Scientist: An arginine on one of the target's helices meets both an aspartate and a serine of the starting nanobody, in a site where basic residues sit beside leucines and a tyrosine. The target is a DUF4404 family protein from Alcaligenaceae, possibly just one domain of it.

Target: MTIVKSDGGIVDACAEQAALLSKRAHKEALSGAALDAEVAALLDGFRQQIGRSGSDVEPEDVTRKLATRLRLYADTLYDEMPEAKEVLLRLAEGVERQEA

Starting nanobody: QVQLVESGGGLVQAGGSLRLSCAASGSFFRILGMGWYRQAPGKQRELVAVIDDDGSPLYADSVEGRSTISSDNAKNTVYLQLSSLKPEDTAVYYCNAKVGFSRGSSGYDTYWGQGTQVTVSS

Computed backbone of the complex, before any changes:
Amino acid sequence: MTIVKSDGGIVDACAEQAALLSKRAHKEALSGAALDAEVAALLDGFRQQIGRSGSDVEPEDVTRKLATRLRLYADTLYDEMPEAKEVLLRLAEGVERQEA
Amino acid sequence: QVQLVESGGGLVQAGGSLRLSCAASGSFFRILGMGWYRQAPGKQRELVAVIDDDGSPLYADSVEGRSTISSDNAKNTVYLQLSSLKPEDTAVYYCNAKVGFSRGSSGYDTYWGQGTQVTVSS
């Protein structure tokens, strides 16, 4: 079996983690400092995963793809879930800002 | 500045299949995603599927397992293959595109096509 050496599915993995937090924020009505801490921790994890994405992919390109994916999730699957949408948009913005 | 042209709609018998196409043209930096929505008579427009510029698809629950979205980025074209069609799939299908503001940005504007009618007879 040949291992794919592109981003290794990092965008997919990070997007799944983002979707899980966003769904939980919706279901549990997460807010305030607790939510802020989870968003920050997830962003830090994204930075670490992006930094390990492999030699064939620029971190800036992975960052843009992830942010795009999160905005697409917010505008499509979660458009009618305000708490989830907000989390996704915060993560998208956070990913881009931290790579600047 | 972006035009979307849908094609492939029409009348099909229940259990049949249909492939919709949507080609984007005009002046733009980059298409970040393309997708399909549908609107049946008397209902609100709903998501069917979207695919990003990395080729990763998202499907609404109502069509998962019965549809496949794909893209040809060189032609700025998205395809939606519908299978096992049911009369309740009858709707106008609208293409949309998420068009990026600039190089490297994840932000976008959304553009819509005119729609193509899909009618599934029993």
């Amino acid at each position: 079996m040949t291992i794919v050496k592109s981003d290794g599915g990092i965008v997919d993995a990070c997007a799944e983690q983002a979707a899980l937090l966003s769904k939980r924020a919706h279901k549990e009505a997460l807010s305030g400092a607790a939510l802020d801490a989870e968003v920050a921790a997830l962003l830090d994890g994204f930075r670490q995963q992006i930094g390990r994405s492999g030699s064939d992919v620029e971190p800036e390109d992975v960052t843009r793809k992830l942010a795009t994916r999160l905005r697409l999730y917010a505008d499509t699957l979660y458009d009618e879930m305000p708490e989830a949408k907000e989390v996704l948009l915060r993560l998208a913005e956070g990913v881009e800002r931290q790579e600047a | 500045q972006v035009q979307l042209v849908e094609s492939g709609g029409g009348l099909v018998q229940a259990g049949g299949s249909l492939r919709l196409s949507c080609a984007a043209s005009g002046s733009f930096f980059r298409i970040l995603g393309m997708g399909w929505y549908r609107q049946a008579p008397g209902k609100q427009r709903e998501l069917v599927a979207v695919i990003d510029d990395d080729g990763s698809p998202l499907y609404a629950d109502s069509v998962e397992g019965r549809s496949t979205i794909s893209s040809d980025n060189a032609k700025n074209t998205v395809y939606l293959q519908l299978s096992s069609l049911k009369p309740e799939d009858t709707a106008v299908y609208y293409c949309n595109a998420k068009v990026g503001f600039s190089r490297g940005s994840s932000g976008y504007d959304t553009y819509w096509g005119q729609g193509t009618q899909v009618t599934v007879s029993s």

Colleague: That arginine is the target's Arg69, with numbering sequential along each chain. None of these binders has been made or tested, so structures and outcomes alike are predictions.

Scientist: The binder's Tyr108, in CDR3, lies against the target's Arg71, Leu72 and Asp75, hydrogen bonding to Asp75 and the Arg71 backbone. Would Tyr108Asn strengthen the grip?

Colleague: No, the predicted grip is far weaker, and this candidate has no reliable placement. Asparagine is probably too short to replace the ring and its hydroxyl.

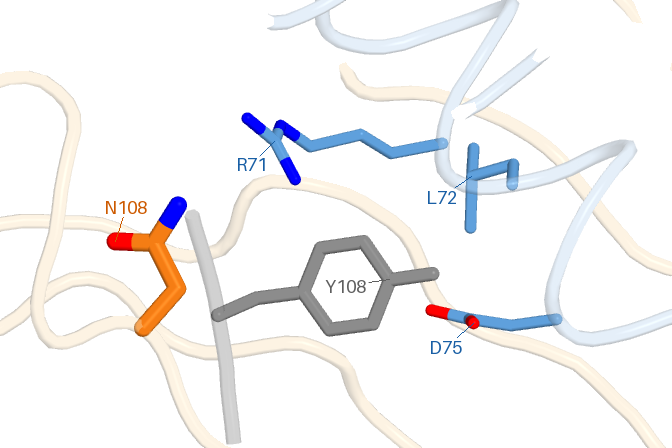
Tyr108Asn near the target's Arg71, Leu72 and Asp75, with the old side chain gray, the new one orange and target residues blue. These views use one predicted model apiece and draw its polar contacts as dashes; some don't hold up in repeat predictions, and the text doesn't count them.

Scientist: Our Asp54, in CDR2, forms a salt bridge with the target's Lys65 but sits near its Asp7. What does Asp54Ser do to the interaction?

Colleague: It tightens the predicted interaction and becomes the running best. Serine only grazes Lys65, so relieving repulsion from Asp7 may be worth more than the salt bridge.

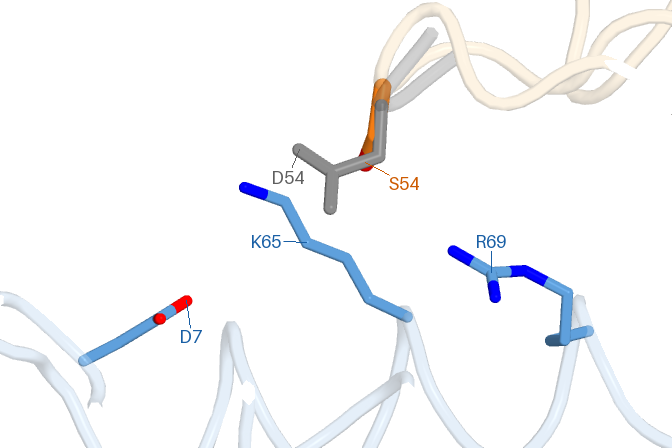
Asp54Ser beside the target's Asp7, Lys65 and Arg69.

Scientist: I'm thinking about Ser54Asp with Gly100Leu. That serine grazes Lys65, and our CDR3 glycine has no lasting target contact. Worth it?

Colleague: Probably not; binding is predicted to fall sharply, with no dependable pose. The less favored aspartate returns, and leucine may restrict the loop, but their shares are unclear.

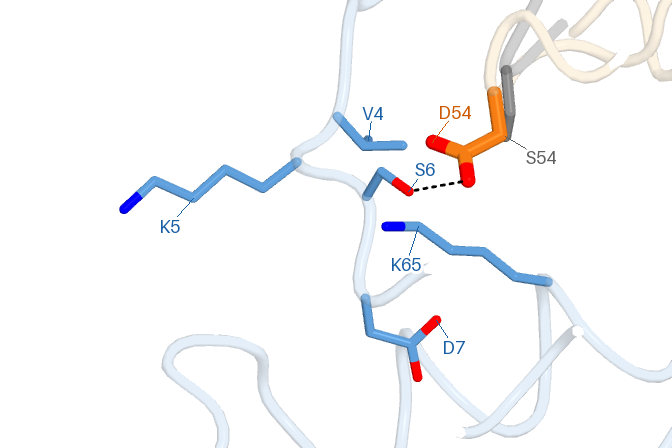
Ser54Asp near the target's Lys5, Asp7 and Lys65.

Scientist: Would Ser54Val improve on that light touch with Lys65?

Colleague: No, the modelled grip weakens greatly. Valine rests against Lys65, but the binder shifts. A branched side chain with no polar group may suit these charged surroundings poorly.

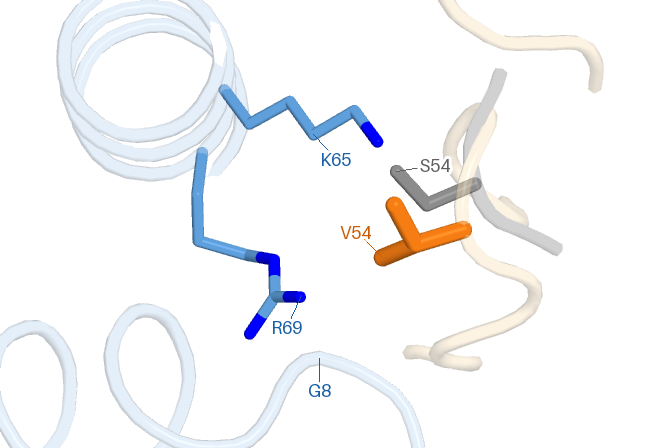
Ser54Val beside the target's Gly8, Lys65 and Arg69.

Scientist: Our Leu32, in CDR1, leans on the target's Thr68, and Tyr108 spans Arg71, Leu72 and Asp75. What do Leu32Ile and Tyr108Ser do together?

Colleague: They loosen the predicted interaction severely, leaving the placement uncertain. Losing the ring could explain it, though the isoleucine can't be judged separately.

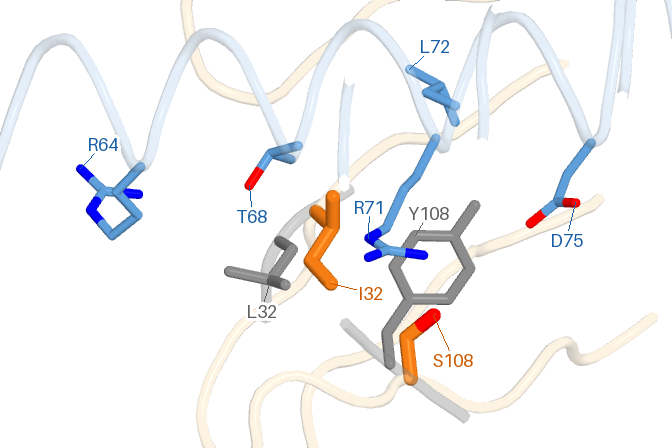
Tyr108Ser and Leu32Ile with the target's Thr68, Arg71, Leu72 and Asp75.

Scientist: How about Ser54Gly with Tyr59His? In CDR2, the serine skims Lys65 and the tyrosine skims the target's Leu77.

Colleague: Probably not worthwhile; binding is expected to fall. Glycine brushes the target's Lys5, and histidine still skims Leu77. Such faint contacts don't explain the loss.

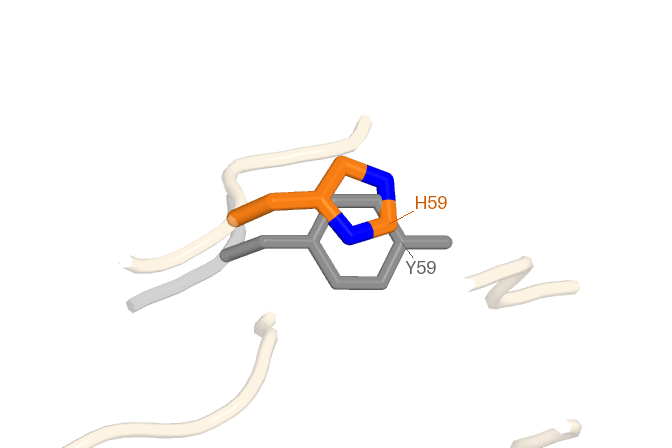
Tyr59His, with no target residue near enough to draw.

Scientist: Our Asp52, also in CDR2, makes a salt bridge with Arg69. Would Asp52Tyr strengthen the grip?

Colleague: No, it is predicted to be much weaker. The binder moves, with tyrosine against the target's Leu72 and Tyr73 and hydrogen bonded to Thr76. Our Lys98 gains a salt bridge to Asp75, but our Asp53 loses its own to Arg64, and Leu32 leaves Thr68. The small acid probably helps keep the loop in register.

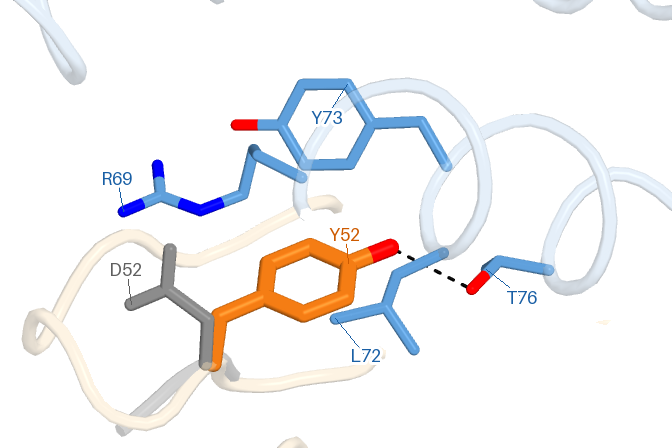
Asp52Tyr with the target's Arg69, Leu72, Tyr73 and Thr76, the old binder laid onto the new pose.

Scientist: Say what Tyr108Leu does, replacing the ring that spans Arg71, Leu72 and Asp75.

Colleague: It loosens the computed interaction greatly. Leucine keeps only Arg71, and our Ser106 loses its hydrogen bonds to the target's Arg71 and Glu96. Our framework Leu47 reaches Leu77, but hydrophobic bulk seems no substitute for tyrosine's reach and hydroxyl.

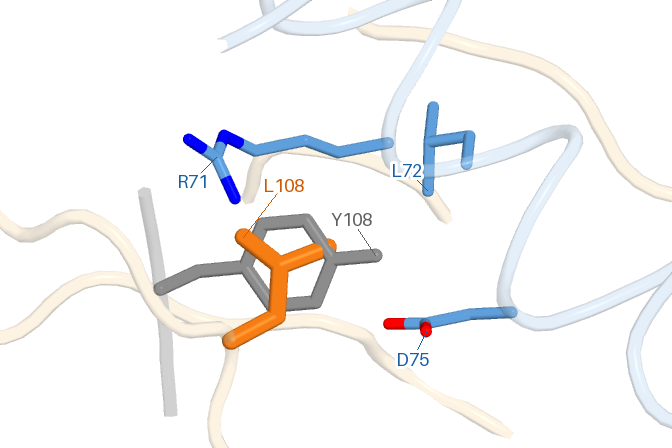
Tyr108Leu near the target's Arg71, Leu72 and Asp75.

Scientist: Are Gly107Asn and Tyr108Gln worth it? The glycine just brushes Arg71, next to the tyrosine's hold on Arg71, Leu72 and Asp75.

Colleague: Probably not; a large drop in binding is predicted. Asparagine finds no stable partner, and glutamine hardly reaches Arg71. Our Val50 picks up Leu72, but Lys98 leaves it, and Ser106 loses its bond to Arg71. The missing ring is a plausible cause, though both substitutions may contribute.

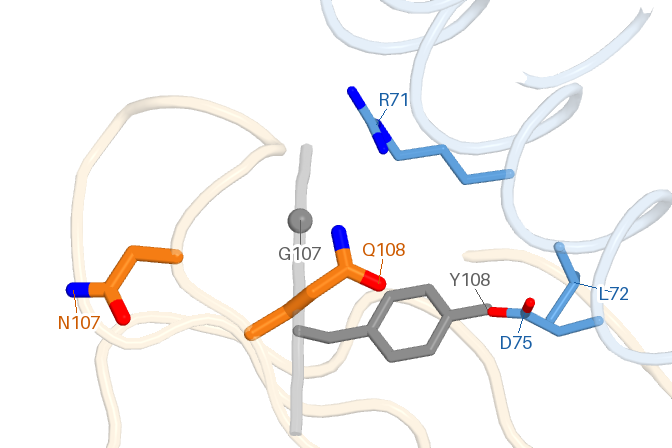
Tyr108Gln and Gly107Asn near the target's Arg71, Leu72 and Asp75.

Scientist: Our Lys98, in CDR3, rests against Leu72. Would Lys98Tyr strengthen the grip?

Colleague: Yes, predicted binding strengthens, making this candidate the running best. Tyrosine keeps the Leu72 contact, and Leu47 gains Leu77. A neutral ring likely suits the leucine better than a charged, flexible chain does.

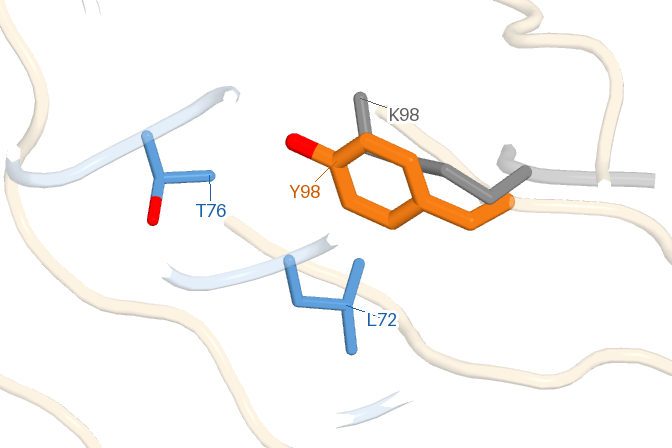
Lys98Tyr beside the target's Leu72 and Thr76.

Scientist: Here our Ser54 grazes Lys65 and Arg69, while Tyr59 contacts the target's Val4. What do Ser54Thr and Tyr59Asp do?

Colleague: The modelled interaction loosens drastically. The binder sits differently, with threonine against the target's Ala15 and Glu16, and a backbone hydrogen bond joining the aspartate to its His26. Trading a ring for a charge may upset the original fit, but neither substitution is isolated.

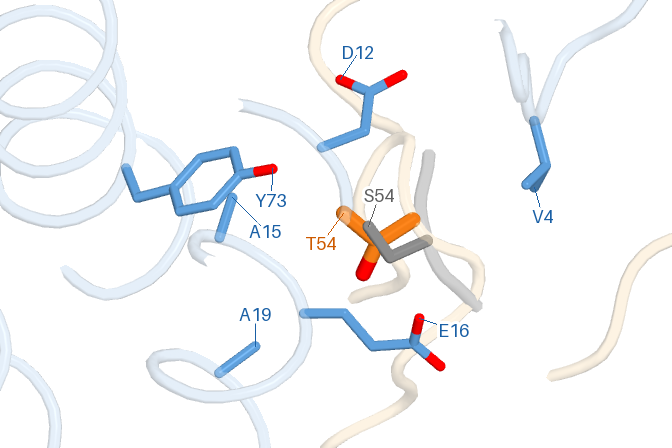
Ser54Thr near the target's Ala15 and Glu16, the old binder laid onto the new pose.

Scientist: Asp52 pairs with Arg69. Our Ser106 nestles against the target's Ala67 and Thr68 and hydrogen bonds to Arg71 and Glu96. Is Asp52Glu with Ser106Tyr worthwhile?

Colleague: Probably not; expected binding falls steeply, and no trustworthy arrangement emerges. Both side chains grow, so either might overfill a close fit.

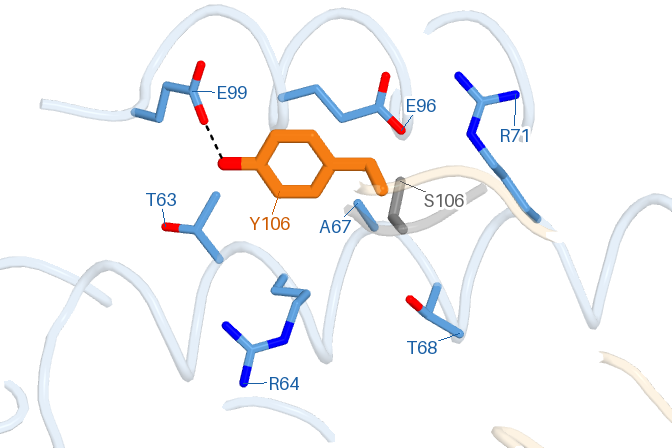
Ser106Tyr among the target's Ala67, Thr68, Arg71 and Glu96.

Scientist: Our Ser56, in CDR2, hydrogen bonds to Arg69. Would Ser56Tyr give a firmer grip?

Colleague: No, predicted binding stays roughly where it was, so the running best stands. The ring lies against Arg69 and the target's Asp12, perhaps just offsetting the lost hydrogen bond.

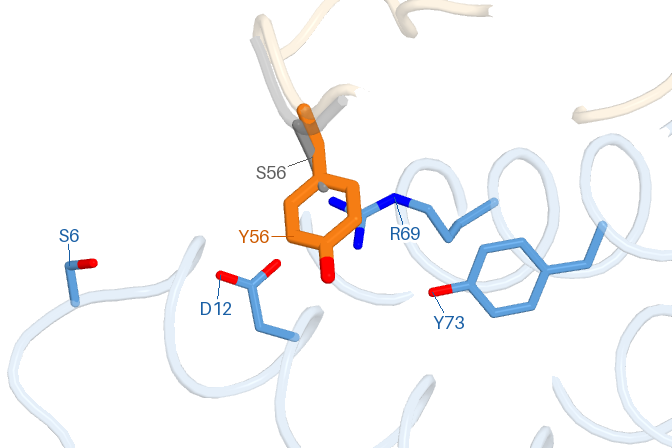
Ser56Tyr beside the target's Asp12 and Arg69.

Scientist: With Tyr98 in place, Tyr108 still covers Arg71 and Leu72 and bonds to Asp75. What does Tyr108Leu do in this setting?

Colleague: It loosens the predicted interaction greatly, and the pose becomes unreliable. The other ring on Leu72 apparently can't compensate.

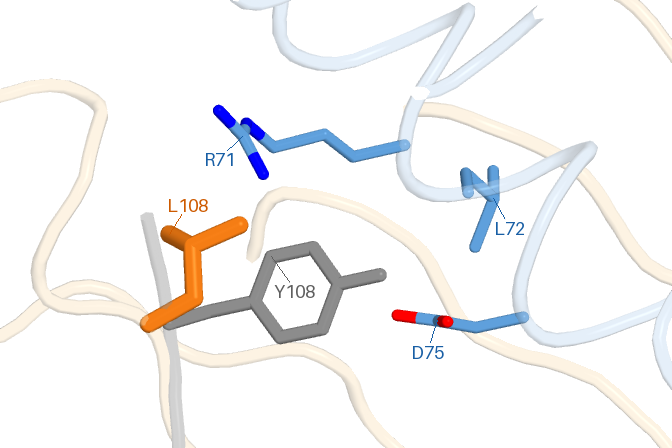
Tyr108Leu with the target's Arg71, Leu72 and Asp75.

Scientist: I'm thinking about Ser56Tyr with Gly107Arg. The serine bonds to Arg69, and the glycine skims Arg71 and Glu96. Worth it?

Colleague: Probably, yes. A gain in binding is predicted, and both substitutions enter the running best. Tyr56 again meets Asp12 and Arg69. Since it changes little alone, the arginine likely supplies the gain, at least in its company. Arg107's proximity to the like-charged Arg71 doesn't explain that, though acidic target residues nearby might.

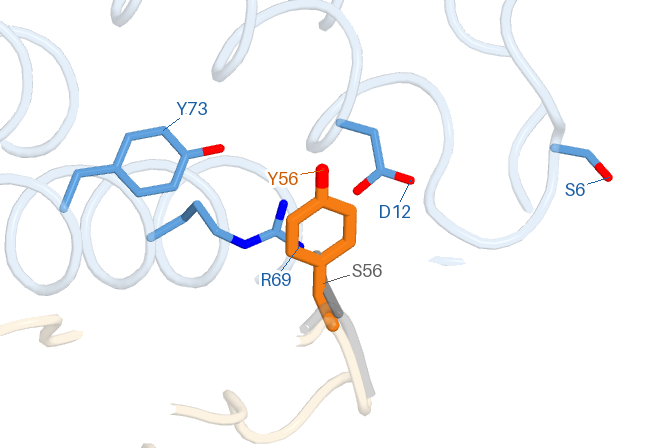
Ser56Tyr near the target's Asp12, Arg69 and Tyr73.

Scientist: Would Tyr108Lys strengthen the grip, in place of the tyrosine's contacts with Arg71, Leu72 and Asp75?

Colleague: No, the computed grip is far weaker, with no settled placement. Lysine could in principle pair with Asp75, but it lacks the flat ring and may be repelled by Arg71.

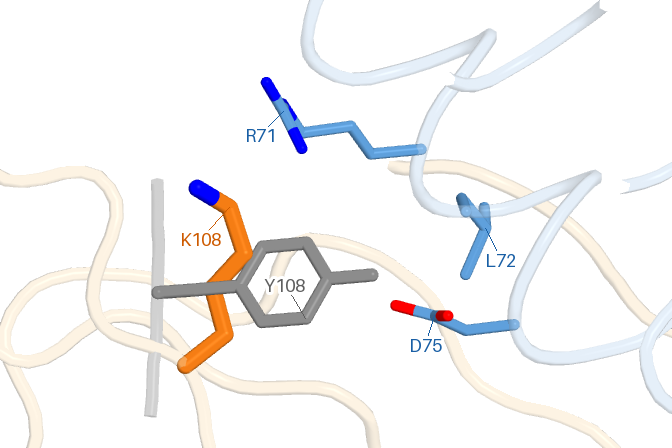
Tyr108Lys near the target's Arg71, Leu72 and Asp75.

Scientist: Our Tyr56 rests on Asp12 and Arg69. Say what Tyr56Glu does.

Colleague: It loosens the predicted interaction sharply. The binder shifts, and glutamate keeps no consistent contact. Serine and tyrosine are both tolerated here, so a negative charge near Asp12 may be the trouble.

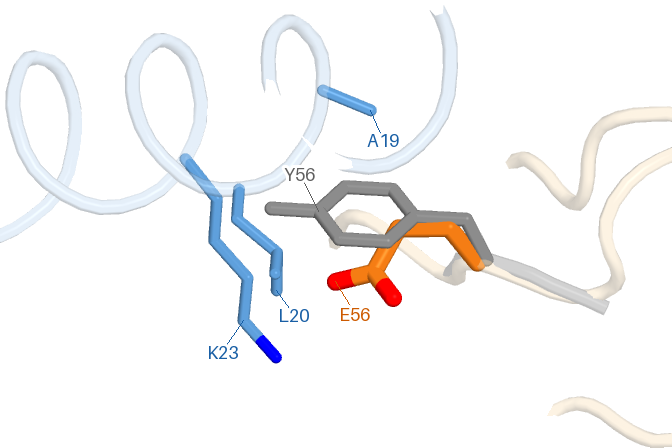
Tyr56Glu with the target's Ala19, Leu20 and Lys23, the old binder laid onto the new pose.

Scientist: What about Ser54Thr with Leu58Ile? The serine grazes Lys65, and our CDR2 leucine sits against the target's Tyr73 and Leu77.

Colleague: Probably worthwhile. Binding is expected to rise, and this becomes the running best. Threonine presses against Lys65 and hydrogen bonds to Arg69, while isoleucine keeps the leucine's partners. Threonine offers valine's shape plus a hydroxyl, which may help, but the credit belongs to the pair.

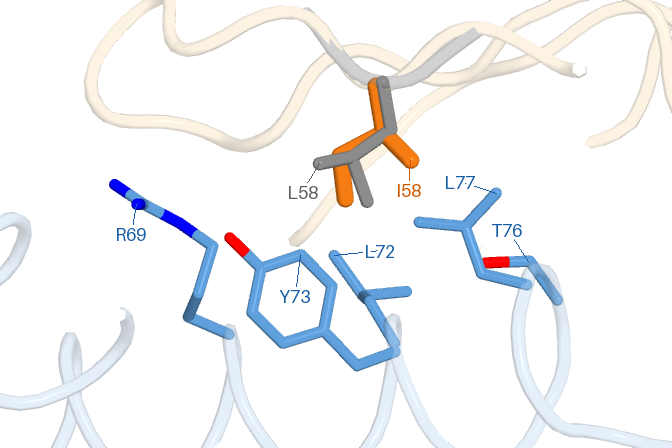
Leu58Ile beside the target's Leu72, Tyr73, Thr76 and Leu77.

Scientist: Would Thr54Asp strengthen the grip, replacing threonine's contact with Lys65 and its bond to Arg69?

Colleague: No, the predicted grip weakens, so threonine stays. Aspartate forms salt bridges with both Lys65 and Arg69, yet the cost of shedding water, or the nearby Asp7, may outweigh them.

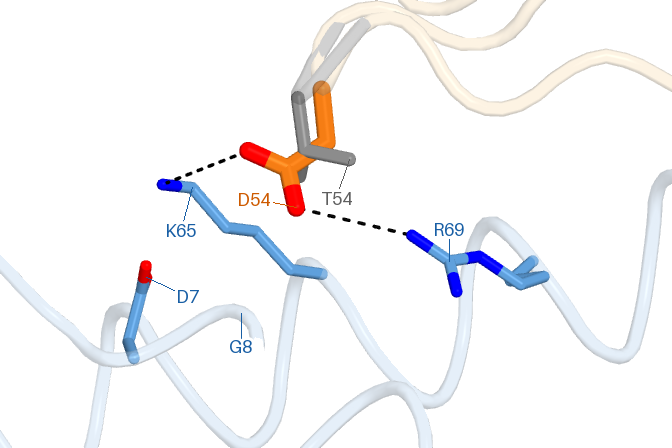
Thr54Asp among the target's Asp7, Lys65 and Arg69.

Scientist: Which candidate comes out best overall?

Colleague: The one carrying Asp54Thr, Ser56Tyr, Leu58Ile, Lys98Tyr and Gly107Arg relative to the start. Its predicted binding is far better, and its interface is modelled with confidence. In it, our Arg107 also forms a salt bridge with the target's Glu93.

Final nanobody: QVQLVESGGGLVQAGGSLRLSCAASGSFFRILGMGWYRQAPGKQRELVAVIDDTGYPIYADSVEGRSTISSDNAKNTVYLQLSSLKPEDTAVYYCNAYVGFSRGSSRYDTYWGQGTQVTVSS

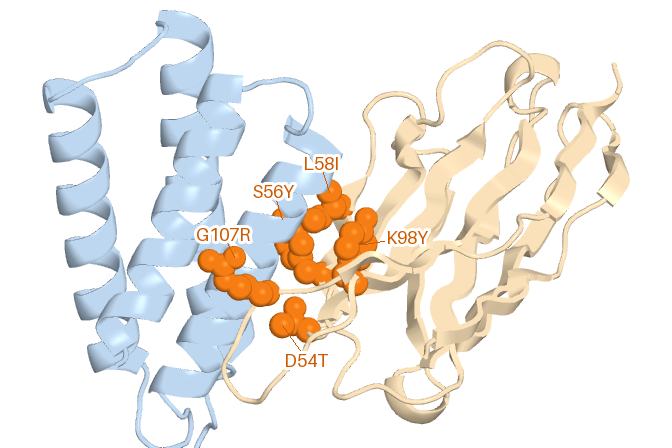
The whole final complex, target pale blue and binder pale orange, with side chains that differ from the start as orange spheres.

Scientist: So what does this target want from a binder?

Colleague: In CDR3, the predictions favor tyrosine at 108, covering the target's Arg71 and Leu72 and bonding to Asp75; every candidate replacing it fares far worse. They also favor tyrosine at 98 against Leu72 and, alongside Tyr56, arginine at 107 near Glu93. The small, polar Ser106 stays, bonded to Arg71 and Glu96.

In CDR2, they favor keeping Asp52 paired with the target's Arg69, while the unvaried Asp53 pairs with Arg64. Position 54 does best with a small, neutral hydroxyl side chain, and 56 accepts serine or tyrosine. The binder's Leu47, Val50 and Ile58 provide hydrophobic cover over the target's Tyr73, Thr76 and Leu77.

The predictions argue against a ring at 52, valine at 54, and acids at 54 or 56. The target's Lys65 and Arg69 seem to invite more negative charge, but its Asp7 and Asp12 lie close by.